Mutating a nanobody against a cytochrome b5 heme-binding domain

The target is a cytochrome b5 heme-binding domain-containing protein from Endopterygota.

Target sequence: MSSKYEMCEISENNGKNGKPVWIVVKGVVYDVTKFLKDHPGGEELILEYAGKDATRAFNDAGHSIDAIQDMKMYKIGVVDNQKV

Starting nanobody, numbered sequentially along the chain: QVQLVESGGGSVQAGGSLRLSCAASGSTSRIFSVGWFRQAPGKEREGVAALYIFFGKTYYANSVKGRFTVSLDNAKNTVYLQMNSLKPEDTALYYCAALVPPGRSSSSKDPTKYWGQGTQVTVSA

Co-folded model of the target and the binder:
């Protein structure tokens, strides 16, 4: 089941104090914590995107819809868009 | 399933350049990131550079920043490591690795890591 989160809640999940790393892509919230441990740059990726909207970076990378489908198992909810 | 094959290693004098290739085959559209690693004799394996394909972002270890560049050729499903201004301390066996989300039928939520066989780089003084 998909939960709804405000951006302020999402921003708290920034990898600090044992918290997971959440990112937003196209209104969907993903937990990407497990992807950041094994390759160089996890710390910089955390600083750049953790708790933030990464939609522009995703779009600029030129991904197809298939990339989003592969990430569905890491989906934890959606952004609450009642305030635009 | 993903297979990775490194190539482009060899011997070069200090100050020289080499380009390593990491050719990917199989379910390559699912790759989240490709990392380059190296291991010198008697030392632990270390991360050198990564391309986070999902974000279109590259990262480098401090020891190689400004000298090494990662790039992607989508048409060939190949990630390159351009190594410039090589130093003897860059001598190592270089590996690429890919992180891939597990399949939808998998019971595990951990990413799967695939490794290449490695390619040797030797930099003489």

The structures and binding effects described here may be plausible, but all are computed rather than measured.

Round 1 makes S105G in the nanobody's CDR3, and computed binding stays about the same. Neither serine nor glycine keeps a steady contact with the target, so removing the side chain apparently costs little. The starting design remains the incumbent, the best design so far, on which each new round builds.

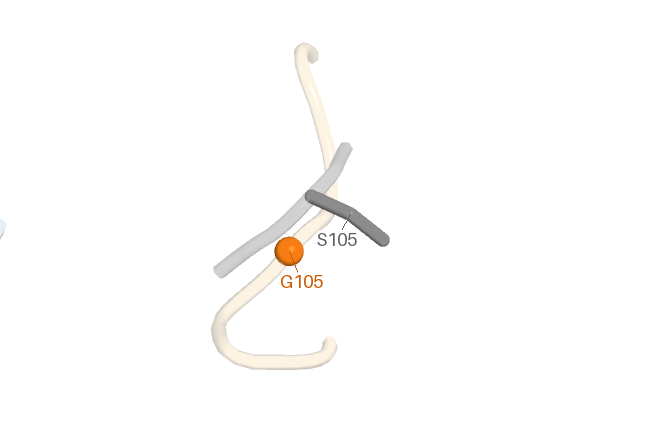
S105G, with no target residue close enough to draw; close-ups show old side chains in gray, new ones in orange and target residues in blue. Throughout, dashed lines are the polar contacts of just the one model drawn; the description keeps to bonds found in a majority of the models.

Round 2 combines Y52S and F54L in CDR2, giving a poorer predicted binder. In the incumbent, Y52 hydrogen-bonds to the backbone of target H39 and P40 and rests against G41 and L45, while nanobody F54 sits among the target's hydrophobic V25, F58 and M71. Smaller side chains may leave these surfaces underfilled, but the variant cannot be placed reliably on the target, and neither mutation is kept.

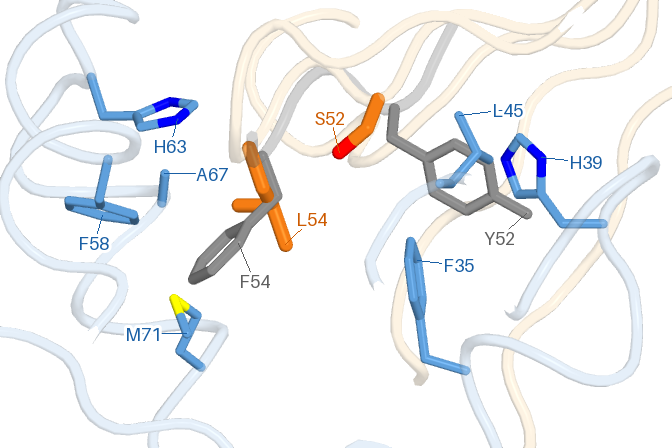
Y52S and F54L, with target H39, L45, F58 and M71.

With F55W and K57W in round 3, also in CDR2, computed binding goes down. Nanobody F55 fits against target I23, L45, Y49 and A54, and K57 forms a salt bridge with target E48. Tryptophans add bulk and remove that charge pairing. Crowding is a possible cause, though the variant's position is too uncertain to tell. The incumbent stays.

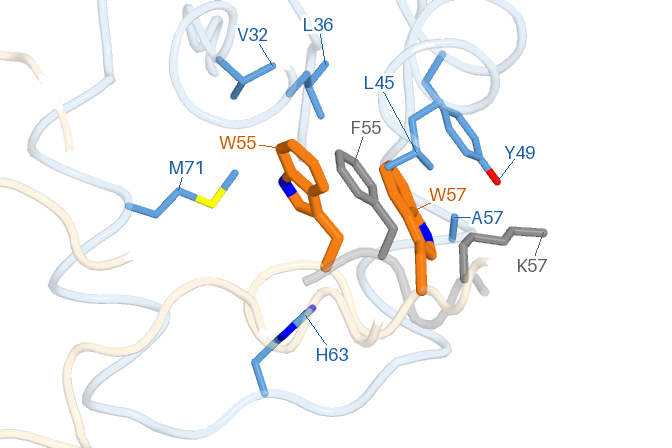
F55W and K57W, with target L36, L45, Y49 and A57.

Round 4 pairs F32Y in CDR1 with R104P in CDR3, and the result is a poorer predicted binder. Nanobody F32 lies against target F35 and M71, nonpolar neighbors that may not welcome a hydroxyl. R104 only grazes target Q69, but proline could reshape its loop. No dependable model of the complex emerges, and both mutations are dropped.

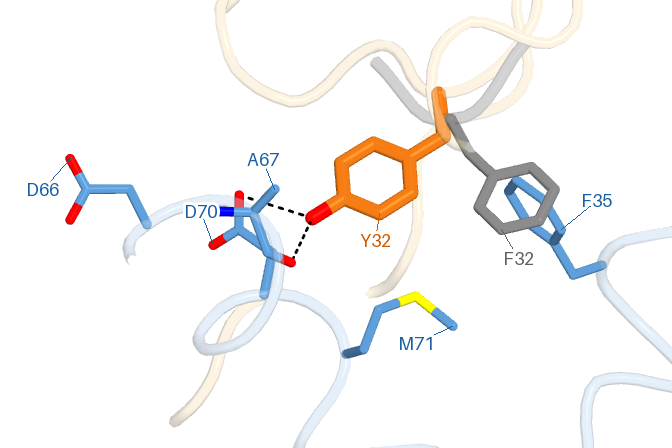
F32Y, with target F35, D70 and M71.

Round 5 tries Y59N alone in CDR2. Computed binding goes down. The tyrosine covers target G41, E44 and L45 and hydrogen-bonds to E48. Asparagine is shorter and more polar, and may be a poor match for this surface, although its own contacts cannot be established. The incumbent keeps Y59.

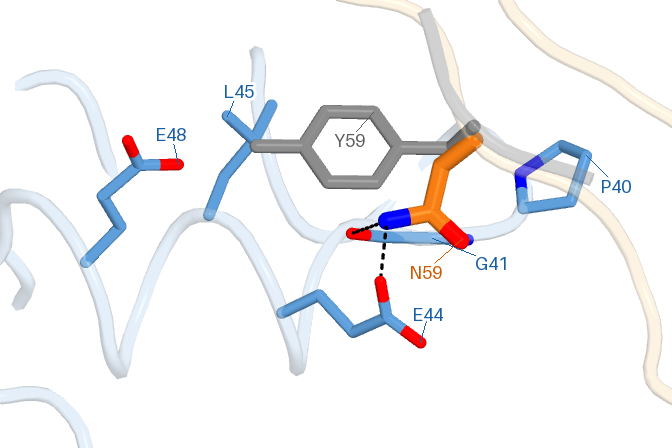
Y59N, with target G41, E44, L45 and E48.

In round 6, K57F in CDR2 and K109E in CDR3 leave computed binding essentially unchanged. F57 gives up the salt bridge to target E48 but lies against target E44, L45 and Y49. E109 loses the lysine's hydrogen bond to the backbone of target M73, retains a backbone hydrogen bond to Y74 and forms a salt bridge with K34. Gains and losses may cancel, and the incumbent stands.

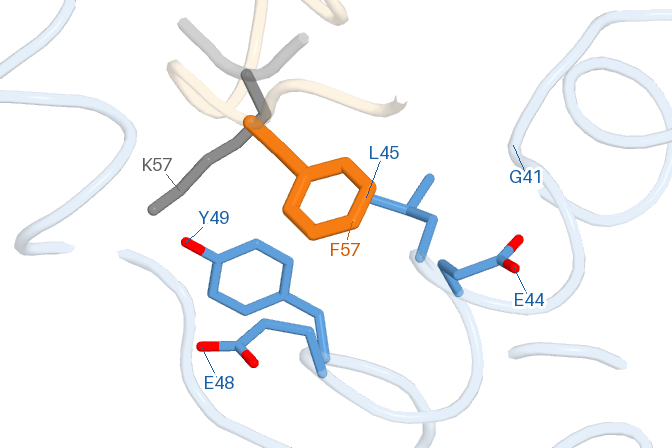
K57F, with target E44, L45, E48 and Y49.

Round 7 introduces F32L and F54H, and computed binding goes down. Both original phenylalanines touch target M71, so together they cover a connected hydrophobic patch. Leucine lacks the flat ring, and histidine is smaller and more polar. Either could weaken the fit, but the variant has no well-defined placement, and it is set aside.

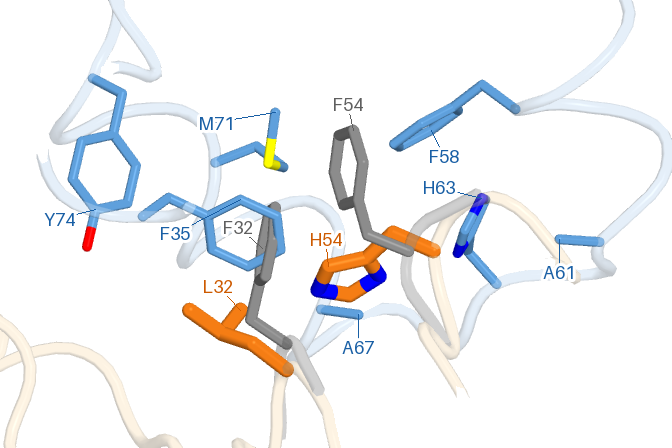
F32L and F54H, with target F35, F58, H63 and M71.

Y52D and F54Y, in round 8, also make a poorer predicted binder. Aspartate puts a short, charged group where the nanobody's tyrosine reached target L45 and the backbone of H39 and P40. Tyrosine at 54 keeps a ring but brings a hydroxyl into nonpolar surroundings. The model is too uncertain to distinguish these possible costs, and neither mutation survives.

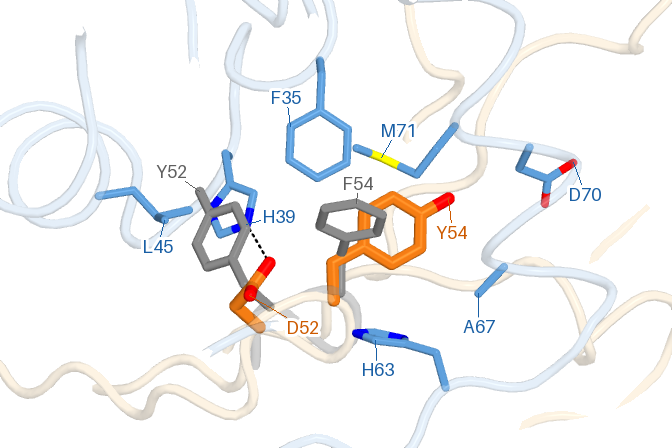
Y52D and F54Y, with target H39, L45, H63 and M71.

Round 9 makes F55P and K57E. Computed binding goes down sharply. Proline removes the ring that met target I23, L45, Y49 and A54 and constrains the CDR2 backbone, while glutamate replaces the partner of target E48 with a like charge. Lost packing and repulsion are reasonable inferences, though no reliable complex shows them. The incumbent holds.

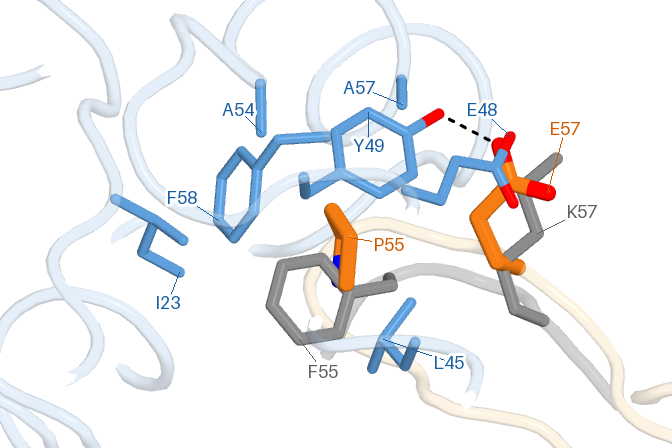
F55P and K57E, with target I23, L45, E48 and Y49.

For round 10 the mutations are F54L and F55L, and the variant is a poorer predicted binder. Leucine preserves the nonpolar character of the rings that faced target V25, F58, I23 and L45. The result suggests that size and shape also matter at one or both positions, although the variant's placement is unresolved. Both phenylalanines stay.

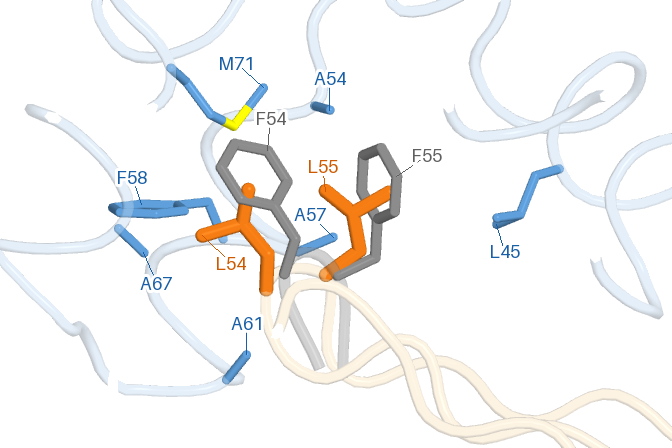
F54L and F55L, with target L45, A54, F58 and M71.

Round 11 makes P102V in CDR3, and computed binding goes up. Like proline, valine rests on target M73 and Y74, but it adds a backbone hydrogen bond to Y74. Proline has no amide hydrogen to donate, so freeing that group is a likely explanation. Nearby, nanobody P101 gains contact with target M71, and R104 with target M73. This variant becomes the incumbent.

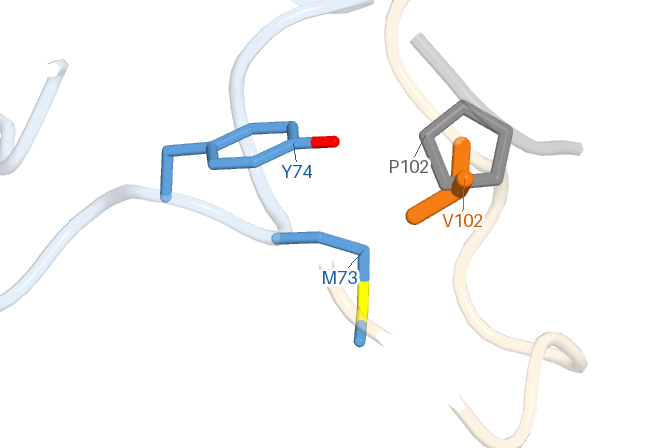
P102V, with target M73 and Y74.

Round 12 combines Y52F with R104G, producing a much poorer predicted binder. Phenylalanine keeps the ring at 52 but lacks the hydroxyl that probably anchors it to the backbone of target H39 and P40. Glycine removes R104's contacts with target K72 and M73, along with a positive charge close to K72, and may loosen CDR3. With no trustworthy placement, the causes cannot be separated, and both mutations are discarded.

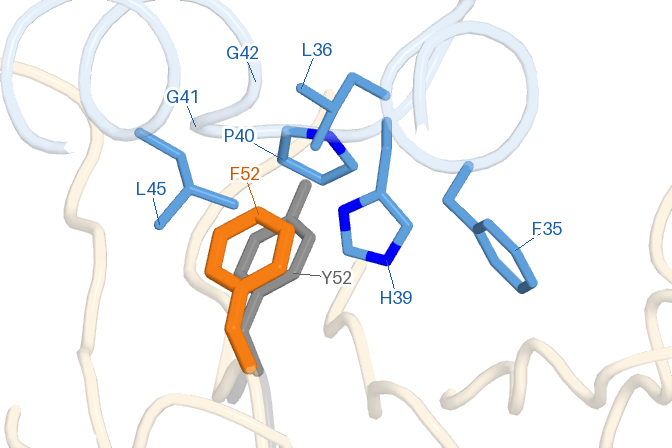
Y52F, with target H39, P40, G41 and L45.

In round 13, S105G and D110E are made together in CDR3. Computed binding goes up. Position 105 still has no lasting target contact. E110 preserves the aspartate's salt bridge to target K34 and, being longer, also lies against that lysine. Since S105G was neutral earlier, D110E is the likelier contributor, but it is not tested alone. Both enter the incumbent.

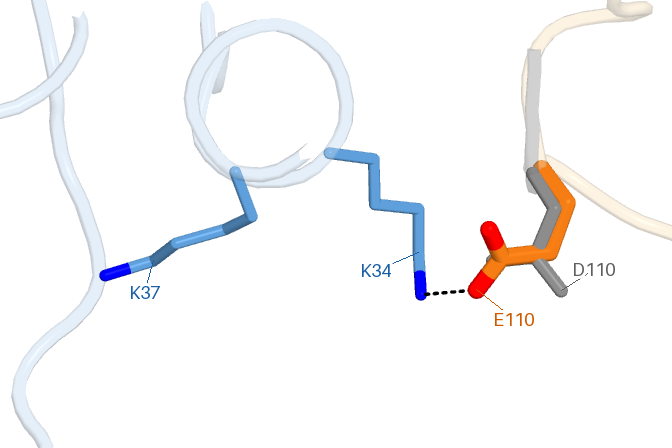
D110E, with target K34 and K37.

Round 14 tries K109F and K113H in CDR3 and yields a poorer predicted binder. K109 lay against target K34 and hydrogen-bonded to M73 and Y74, whereas phenylalanine only touches M73. Position 113 makes glancing contact either way. Farther off, nanobody R30 loses its salt bridge to target D70, and nanobody F32 shifts away from target M71. These losses could account for the decline, and the incumbent is retained.

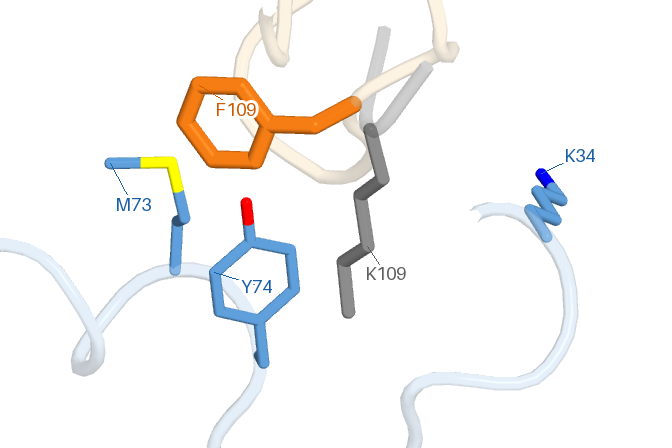
K109F, with target K34, M73 and Y74.

With G35N in CDR1 and Y52D in round 15, computed binding goes down steeply. Nanobody G35 makes a backbone hydrogen bond to target H39, where an added side chain may not fit. Aspartate again removes the Y52 ring from the same target loop. Both may disturb this region, but the complex cannot be modelled with confidence, and neither is adopted.

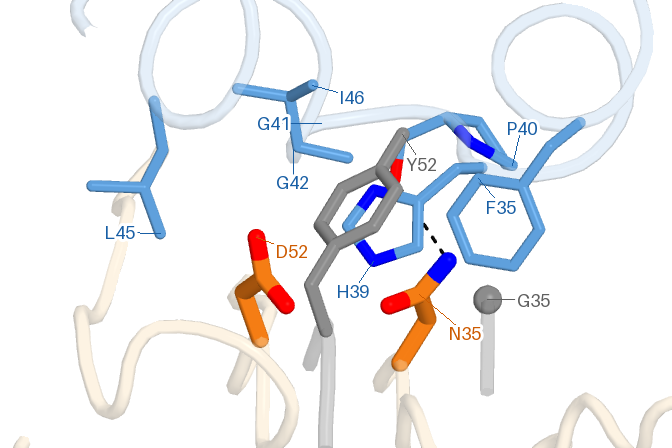
G35N and Y52D, with target H39, P40, G41 and L45.

Round 16 pairs F55L with K57P, and the variant is a far poorer predicted binder. Leucine offers less surface to the hollow around target I23 and L45. Proline removes the salt bridge to target E48 and may distort CDR2, which could matter more, given that round 6 tolerated losing that bridge. The variant's own placement is uncertain, and the incumbent stays.

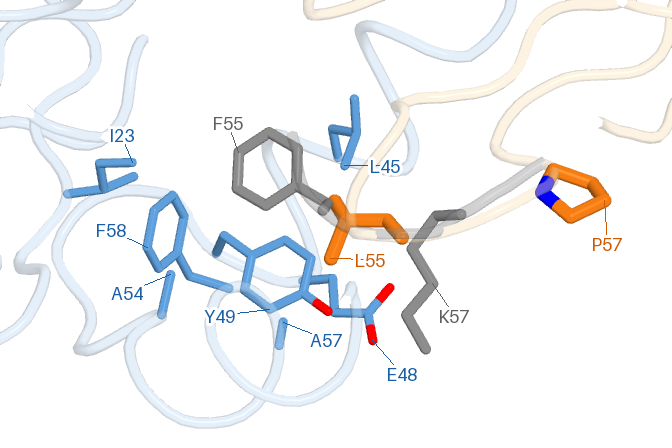
F55L and K57P laid onto the earlier design's pose, with target I23, L45, E48 and Y49.

Round 17 restores proline with V102P. Computed binding goes down markedly. Contact with target M73 and Y74 persists, but the backbone hydrogen bond to Y74 disappears, and nanobody P101 loses touch with target M71 and Y74. This single reversal supports the reading that a free backbone amide helps seat CDR3. V102 is kept.

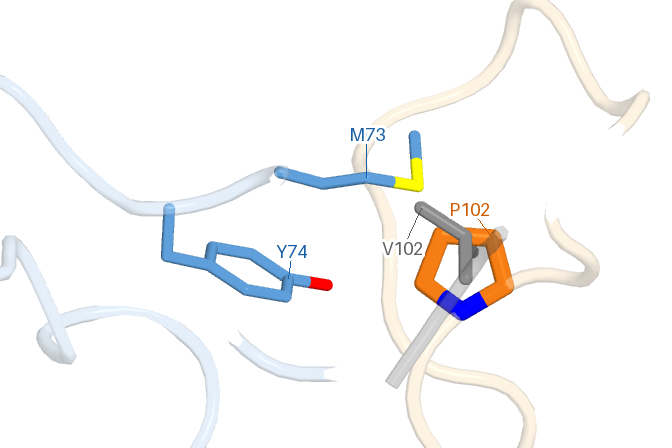
V102P, with target M73 and Y74.

V34S in CDR1 and F55T, in round 18, give a much poorer predicted binder. Nanobody V34 scarcely reaches target H39, though it may help support the nanobody's own fold. Threonine is small and polar for the site lined by target I23, L45, Y49 and A54. No convincing placement is found to test either idea, and both mutations are rejected.

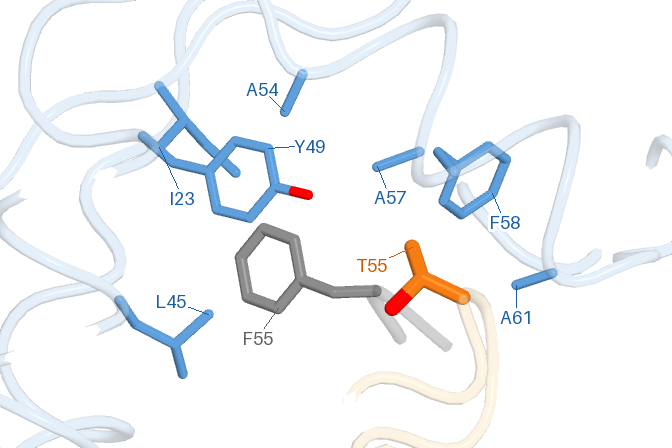
F55T laid onto the earlier design's pose, with target I23, L45, Y49 and A54.

Round 19 combines Y59V in CDR2 with G103R in CDR3, and computed binding goes up. Valine still touches target G41 and E44 but gives up L45 and the hydrogen bond to E48. Nanobody K57 now reaches target L45, and Y52 reaches target L36, while nanobody S33, G35 and F37 lose their contacts with target H39. R103, like the glycine, only brushes target M73. The contacts do not clearly explain the gain, and neither mutation can claim it alone. Both are carried forward.

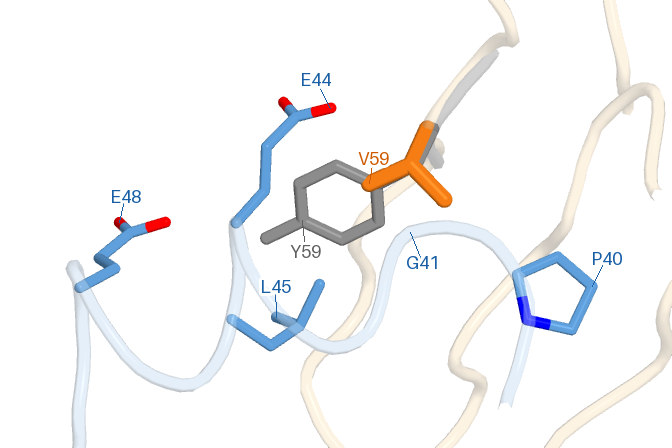
Y59V, with target G41, E44, L45 and E48.

This incumbent is the best design overall. It carries Y59V, P102V, G103R, S105G and D110E, has a confidently modelled interface, and is a far better predicted binder than the start.

Final sequence: QVQLVESGGGSVQAGGSLRLSCAASGSTSRIFSVGWFRQAPGKEREGVAALYIFFGKTVYANSVKGRFTVSLDNAKNTVYLQMNSLKPEDTALYYCAALVPVRRGSSSKEPTKYWGQGTQVTVSA

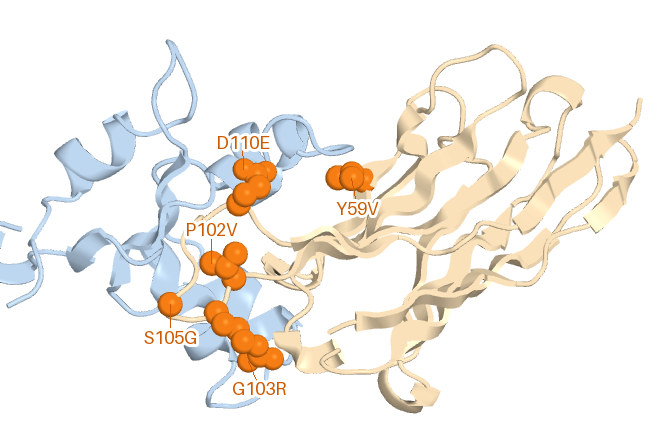
The final complex, with the target in pale blue, the nanobody in pale orange and side chains that differ from the start as orange spheres.

Against this target, the predictions favor an aromatic core on the nanobody: F32 against target F35 and M71, Y52 against target L36, L45 and the P40 backbone, F54 against target V25, F58 and M71, and F55 against target I23, L45, Y49 and A54. Every variant altering one of these rings is a poorer predicted binder, even with a conservative replacement. All carried a second mutation, however, so the case for each ring is indirect.

In CDR3, the predictions favor valine over proline at 102, probably for its backbone hydrogen bond to target Y74. They also support glutamate at 110 beside target K34, and a residue at 109 that preserves hydrogen bonding to target Y74. The final model retains salt bridges from nanobody R30 to target D70 and from K57 to target E48, although phenylalanine at 57 is tolerated alongside K109E. Position 59 need not be aromatic, since valine serves in combination with R103, and position 105 accepts serine or glycine.

The predictions argue against shrinking, enlarging or adding polarity to the core rings, and against asparagine at 59 or proline at 102. With less certainty, because these came in pairs, they also disfavor proline at 55 or 57 and a negative charge facing target E48.